# Mutating a nanobody against an Ignavibacteriota ferredoxin

A glutamate on a short stretch of helix stood out at this site on a ferredoxin from Ignavibacteriota, with two loops of the starting nanobody gathered around it. The structures and binding effects described here were all predicted rather than measured, and they may be mistaken.

Target sequence: MPWIITRLCADCQDTACVKVCPVDCIYGLTVDDSNYRKQLFIHPEECINCAACEPECPWGAIFEDAATPEIFKEDIEINAKIFEAHPKEEFTTTPEPIKTHPSPEEIEENYKKWGYQK

Starting nanobody: QVQLVESGGGLVRPGGSLRLSCAASGSDLSRYIMGWYRQAPGKQRELVARIGSLGYTNYADSVKGRFTISRDNAKNAVYLQMNSLKPEDTAVYYCNAYKGLKPDNDYWGQGTQVTVSS

Residues are numbered sequentially along each chain, without an antibody numbering scheme. In the starting model, the binder's CDR1 and CDR2 met that glutamate, target Glu84, while CDR3 lay across the target's Tyr27, Glu46, Phe83, Lys88 and Phe91. Each step mutated the working design, meaning the best binder up to that point, and was compared with it.

## Step 1: Asp106→Leu

The calculations indicated that Asp106→Leu disfavored complex formation. Asp106, in CDR3, had formed a salt bridge with target Lys88, and the variant had no reliable binding pose. Leucine is branched like aspartate but uncharged, so the lost ion pair was the likely cost. Aspartate stayed.

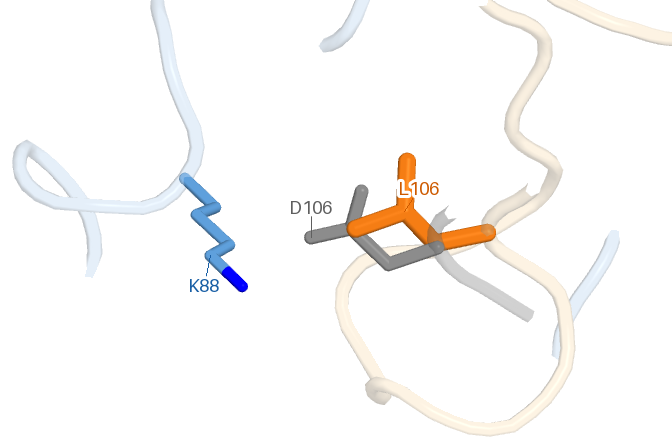
Asp106→Leu beside target Lys88, with the old side chain in gray, the new one in orange and the target in blue. Each close-up shows one of several predicted models, with close polar atoms joined by dashes; the description keeps to bonds found in a majority of the models.

## Step 2: Arg31→Ile and Tyr98→Leu

Following Arg31→Ile and Tyr98→Leu, the nanobody was predicted to bind less tightly. Arg31 in CDR1 had paired with target Glu45, and Tyr98 in CDR3 had rested against target Lys88. The variant could not be placed with confidence and was dropped. Losing either the charge or the ring might have been responsible.

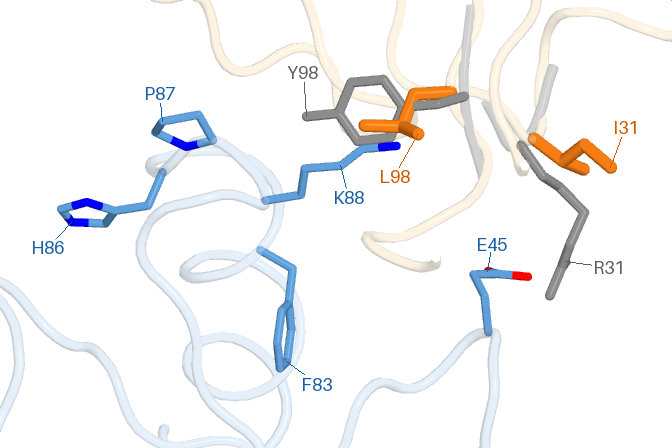
Arg31→Ile and Tyr98→Leu laid onto the earlier pose, with target Glu45, Phe83 and Lys88.

## Step 3: Gly52→Leu

Swapping in Gly52→Leu gave a weaker predicted binder, which was set aside. Gly52 in CDR2 had only grazed target Glu84, and no dependable pose emerged for leucine. Glycine permits backbone shapes that other residues resist, so the larger residue may have disturbed the loop or its neighbors.

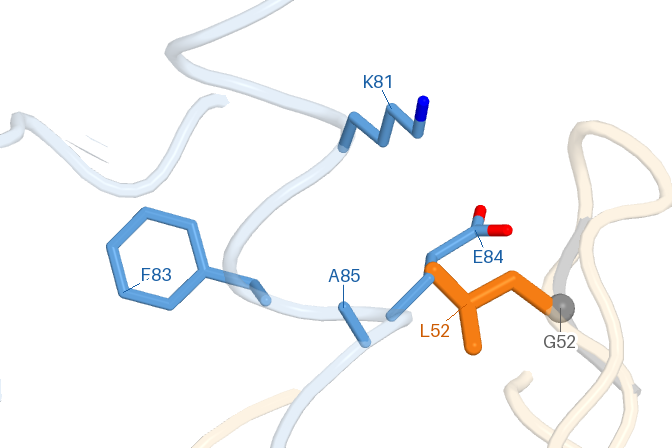
Gly52→Leu overlaid on the earlier pose, near target Lys81, Phe83, Glu84 and Ala85.

## Step 4: Lys102→Asp

The binder was altered by Lys102→Asp, and its modelled grip loosened greatly. This CDR3 lysine had formed a salt bridge with target Glu46 and hydrogen bonds to target Tyr27 and the backbone of target Val23 and Asp24. Such an oxygen-rich niche suits an ammonium group and would presumably repel a short carboxylate. The variant's placement was uncertain, and lysine was retained.

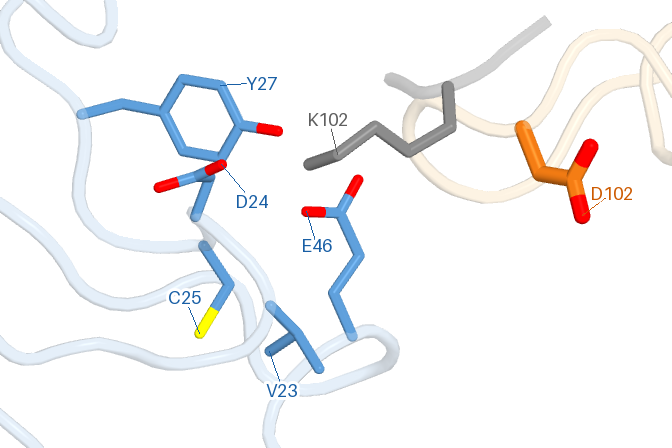
Lys102→Asp superimposed on the earlier pose, among target Val23, Asp24, Tyr27 and Glu46.

## Step 5: Arg50→Gly and Gly52→Arg

After Arg50→Gly and Gly52→Arg, the computed affinity was lower. The pair effectively moved an arginine two places along CDR2. From position 50 it had hydrogen-bonded to the backbone of target Glu84 and Ala85. Those bonds depend on direction and reach, which position 52 perhaps could not supply, although there was no convincing pose to check. Neither mutation was kept.

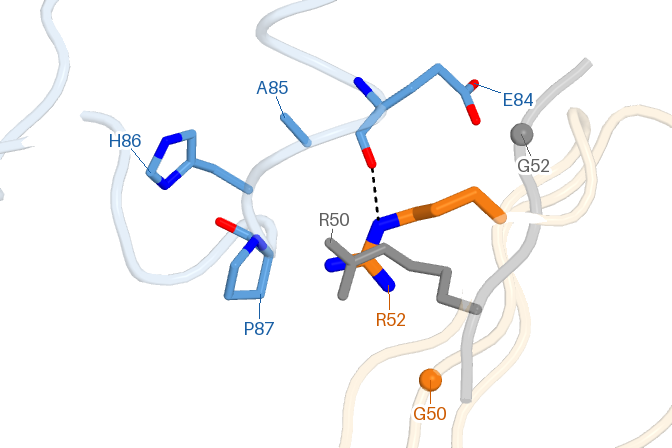
Arg50→Gly and Gly52→Arg beside target Glu84, Ala85, His86 and Pro87.

## Step 6: Leu54→Ala and Asp106→Gly

Judged against the working design, Leu54→Ala with Asp106→Gly conferred greatly diminished predicted binding. Leu54 in CDR2 had leaned on target Glu84 and bonded to it through the main chain, while Asp106 had paired with target Lys88. The variant lacked a settled pose and was discarded. The loss exceeded that in step 1, possibly because of the trimmed leucine or the flexibility glycine added to CDR3.

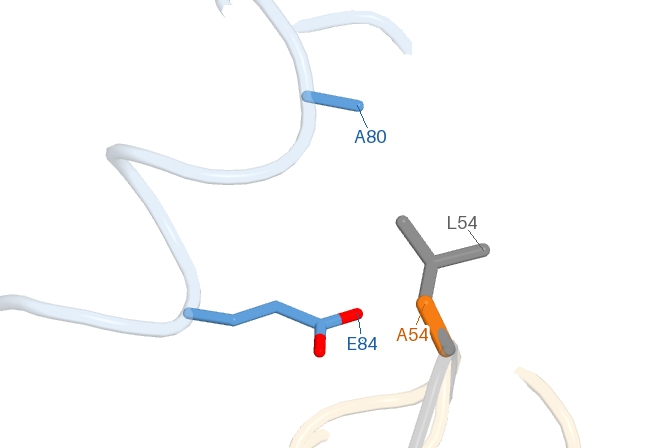
Leu54→Ala laid onto the earlier pose, with target Ala80 and Glu84.

## Step 7: Asp28→Ser and Tyr56→Glu

The calculations indicated that Asp28→Ser with Tyr56→Glu favored complex formation, and both entered the working design. Position 28 in CDR1 had no lasting target contact before or after. In CDR2, Tyr56 had hydrogen-bonded to target Glu77 and lain against target Lys81, whereas Glu56 merely brushed target Glu84. The binder's Leu54 also lost its backbone hydrogen bond to that glutamate. These contacts did not explain the gain, and neither mutation was tested alone.

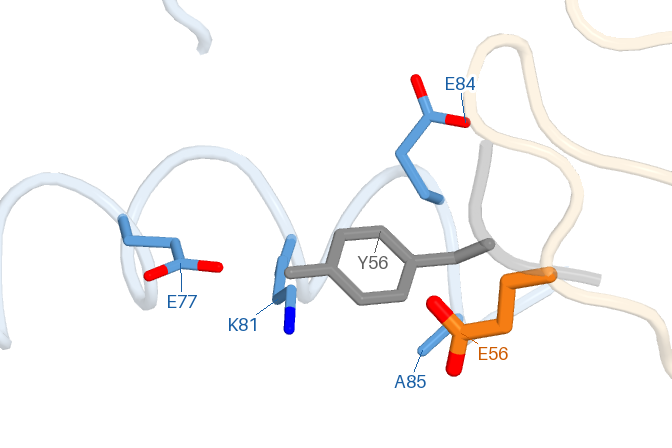
Tyr56→Glu with target Glu77, Lys81, Glu84 and Ala85.

## Step 8: Gly52→Pro and Leu101→Arg

Following Gly52→Pro and Leu101→Arg, the nanobody was expected to bind far less tightly. Leu101 in CDR3 had nestled among target Tyr27, Phe83, Lys88 and Phe91, with its backbone bonded to target Glu46. Burying a charge in that largely aromatic pocket was probably costly, but proline could also have distorted CDR2 near target Glu84. No trustworthy pose emerged, and the pair was rejected.

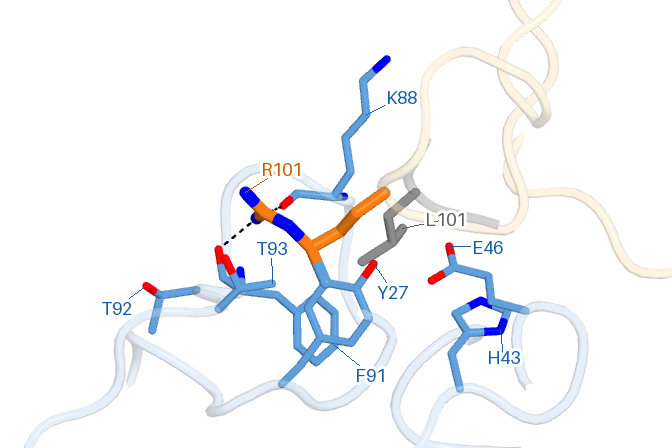
Leu101→Arg amid target Tyr27, His43, Glu46, Lys88 and Phe91.

## Step 9: Arg31→Thr and Lys99→Arg

With Arg31→Thr and Lys99→Arg swapped in, the nanobody ended up a stronger predicted binder. Position 31 gave up its salt bridge to target Glu45 and made no persistent contact. In CDR3, where Lys99 had only rested against that glutamate, Arg99 both rested against it and formed a salt bridge. The ion pair may have been better placed on CDR3, though the two contributions could not be separated. Both mutations were carried forward.

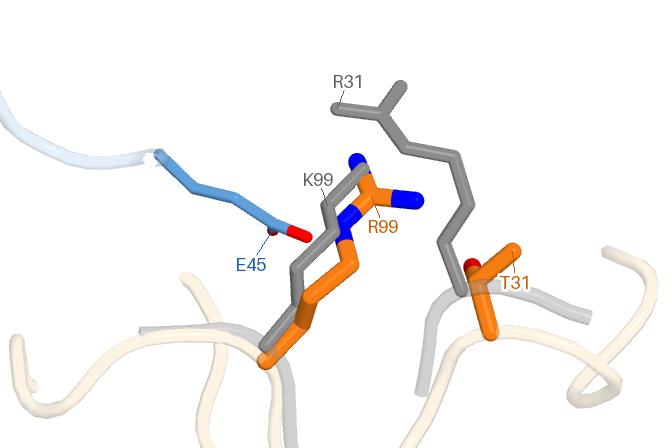
Arg31→Thr and Lys99→Arg with target Glu45.

## Step 10: Ile33→Ala

The binder was altered by Ile33→Ala, which tightened its computed grip. Ile33 in CDR1 had pressed against target Glu84, and alanine made no steady contact of its own. However, the binder's Arg50 gained hydrogen bonds to the backbone of target Phe83 and His86, and its Leu54 settled against target Glu84. Removing a bulky, branched side chain seemed to let CDR2 fit the helix more closely. Ala33 joined the working design.

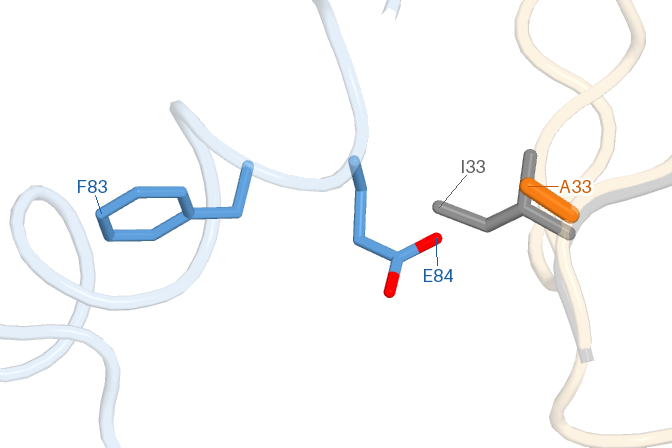
Ile33→Ala near target Phe83 and Glu84.

## Step 11: Ser53→Pro and Tyr98→Leu

After Ser53→Pro and Tyr98→Leu, the predicted affinity was much lower. Ser53 in CDR2 had held target Glu84 through backbone and side-chain hydrogen bonds, and proline has neither an amide hydrogen nor a hydroxyl to donate. Tyr98 by now both lay against target Lys88 and bonded to its backbone, a bond that leucine's side chain cannot make. Either loss could have mattered. The variant had no clear pose and went no further.

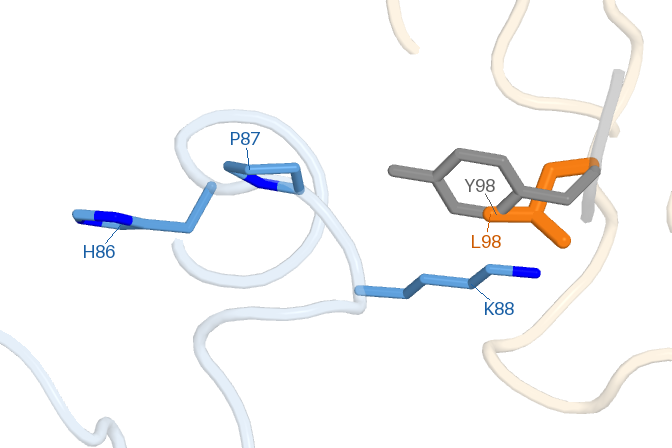
Tyr98→Leu beside target His86, Pro87 and Lys88.

## Step 12: Arg50→Asn and Gly52→Tyr

Relative to the working design, Arg50→Asn with Gly52→Tyr conferred much poorer modelled binding. Arg50 had bonded to the backbone of target Phe83, Glu84 and His86 and lain against target Pro87, whereas the shorter Asn50 only skimmed that proline. Tyr52 did find room, meeting target Glu84 and bonding to the backbone of target His86.

Elsewhere, the binder's Leu101 gained contact with target His43, while its Leu54 and Glu56 came away from target Glu84. The new contacts, even with relief from a close pair of negative charges, apparently did not repay what was lost. The working design stood.

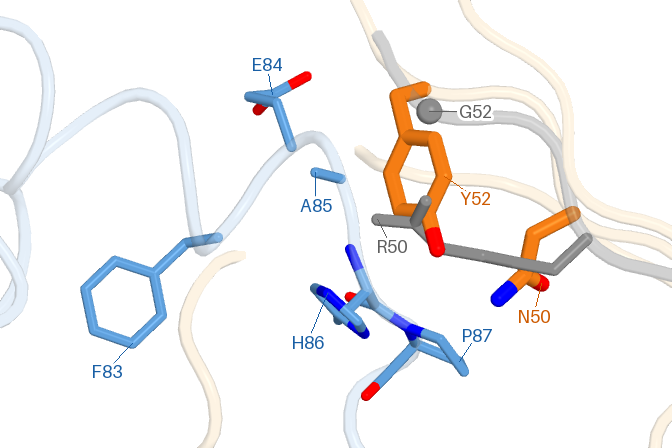
Arg50→Asn and Gly52→Tyr along the target segment from Phe83 to Pro87.

## Step 13: Asn58→Val and Gly100→Arg

The calculations indicated that Asn58→Val with Gly100→Arg strongly disfavored complex formation. Asn58 in CDR2 had hydrogen-bonded to the backbone of target Ala85 and touched target Pro87, while Gly100 in CDR3 had lightly met target His43 and Glu46. Valine lacks the bonding amide, and arginine may have crowded the loop despite the acid nearby. With no secure pose, both remained conjectures, and the pair was dropped.

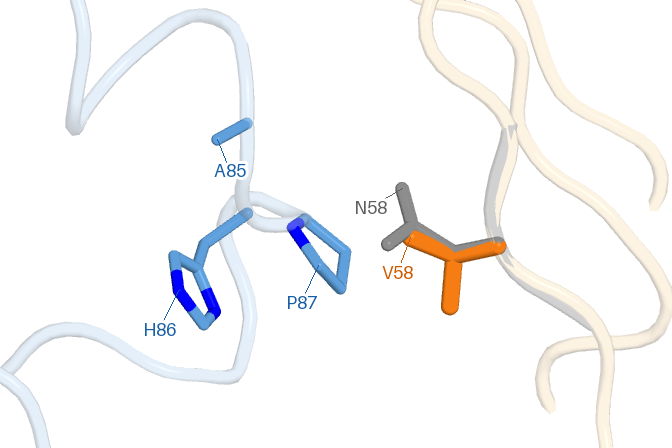
Asn58→Val overlaid on the earlier pose, with target Ala85, His86 and Pro87.

## Step 14: Tyr98→Asp

Following Tyr98→Asp, the nanobody was predicted to bind far more weakly. An acid near target Lys88 might look attractive, but the binder's Asp106 already supplied one. Aspartate was probably too short to reproduce the tyrosine's packing or its hydrogen bond to that lysine's backbone. The complex was poorly defined, and tyrosine stayed.

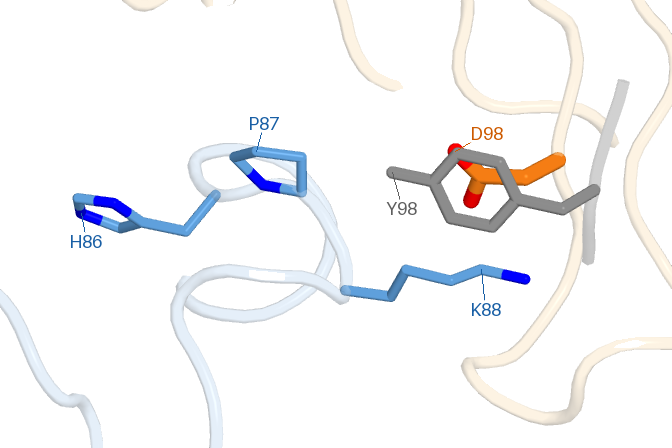
Tyr98→Asp near target His86, Pro87 and Lys88.

## Step 15: Lys102→Leu and Asp106→Arg

Swapping in Lys102→Leu and Asp106→Arg left a far weaker predicted binder. Leucine could offer none of the lysine's polar bonds to target Val23, Asp24, Tyr27 and Glu46, and arginine put a positive charge where aspartate had paired with target Lys88. Both changes plausibly spoiled the charge match of CDR3, in keeping with steps 1 and 4. The variant found no reliable pose and was discarded.

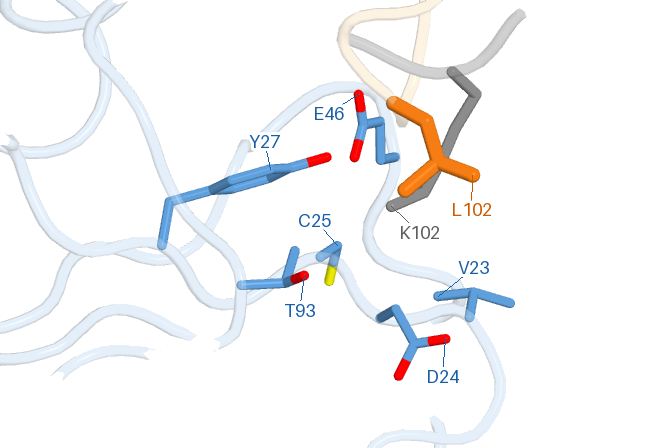
Lys102→Leu superimposed on the earlier pose, among target Val23, Asp24, Tyr27 and Glu46.

## Step 16: Leu29→Ile and Asn105→Tyr

The binder was altered by Leu29→Ile and Asn105→Tyr, and its expected grip loosened sharply. Neither Leu29 in CDR1 nor Asn105 in CDR3 had consistently touched the target, and the variant's pose was uncertain, so the contacts offered no explanation. An indirect effect on loop shape was possible. Neither mutation was retained.

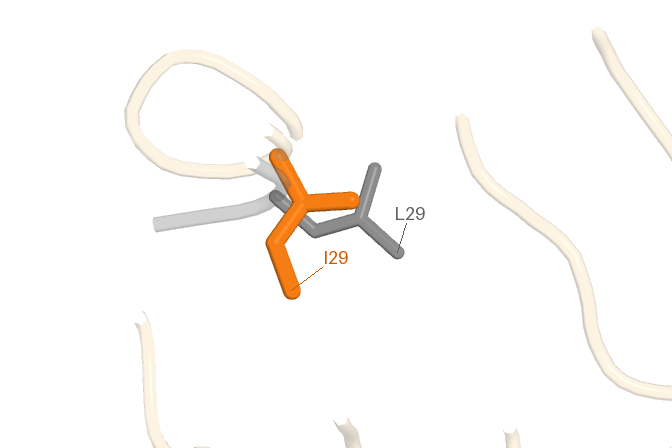
Leu29→Ile, with no target residue close enough to be drawn.

## Step 17: Tyr98→Phe

After Tyr98→Phe, the computed affinity was far lower. Phenylalanine kept the ring and removed only the hydroxyl, yet the variant could not be placed reliably. This suggested that the hydrogen bond to the backbone of target Lys88 mattered, a reading that also fitted the leucine and aspartate variants. Tyrosine remained.

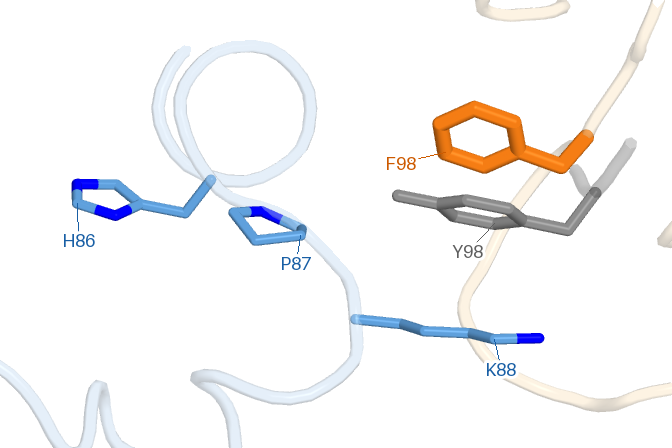
Tyr98→Phe beside target His86, Pro87 and Lys88.

## Asp28→Ser, Arg31→Thr, Ile33→Ala, Tyr56→Glu and Lys99→Arg together

The best design overall was the one reached in step 10, carrying these five mutations. It was predicted to bind far better than the starting nanobody, although confidence in its interface was only moderate.

Final nanobody: QVQLVESGGGLVRPGGSLRLSCAASGSSLSTYAMGWYRQAPGKQRELVARIGSLGETNYADSVKGRFTISRDNAKNAVYLQMNSLKPEDTAVYYCNAYRGLKPDNDYWGQGTQVTVSS

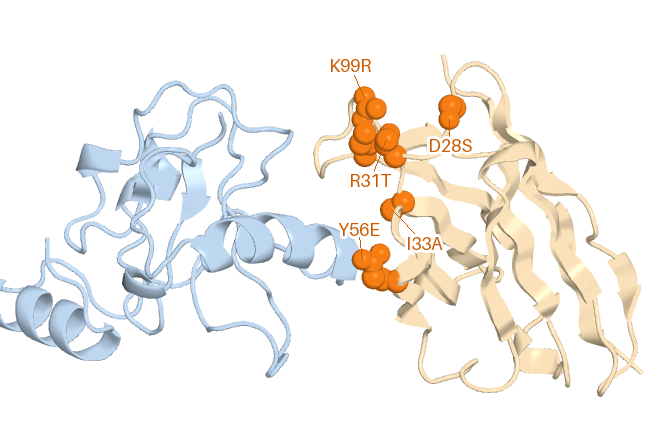
The whole final complex, with the target in pale blue, the binder in pale orange and the side chains that differ from the start as orange spheres.

## What the predictions favored

In CDR3, the predictions favored lysine at position 102 for the oxygen-rich niche around target Glu46, with tyrosine at 98 and aspartate at 106 to hold target Lys88. Single mutations supported each of these. A nonpolar Leu101 filled the target's aromatic pocket, though it was only changed as part of a pair. Arg99 also came from a pair, and in the final model it touched target Glu45 without the earlier salt bridge.

Around target Glu84, the models favored hydrogen-bond donors on the binder: a long Arg50 and a polar Asn58 for the target backbone, and Ser53 for the glutamate itself, all on the evidence of contacts and paired mutations. Beside them, small residues did best, with alanine at 33 and glycine at 52. The framework added untested contacts, from Tyr37 to target Glu89 and from Leu47 to target Pro87. The binder's Glu56 sat close to the like charge of target Glu84, so its survival was weak evidence that an acid suited that spot.

The predictions argued against adding bulk at binder positions 33 and 52, removing or reversing the charges at 102 and 106, and giving up the tyrosine hydroxyl at 98. More tentatively, they also disfavored a shorter side chain at 50, proline at 52 or 53, and a charge at 101.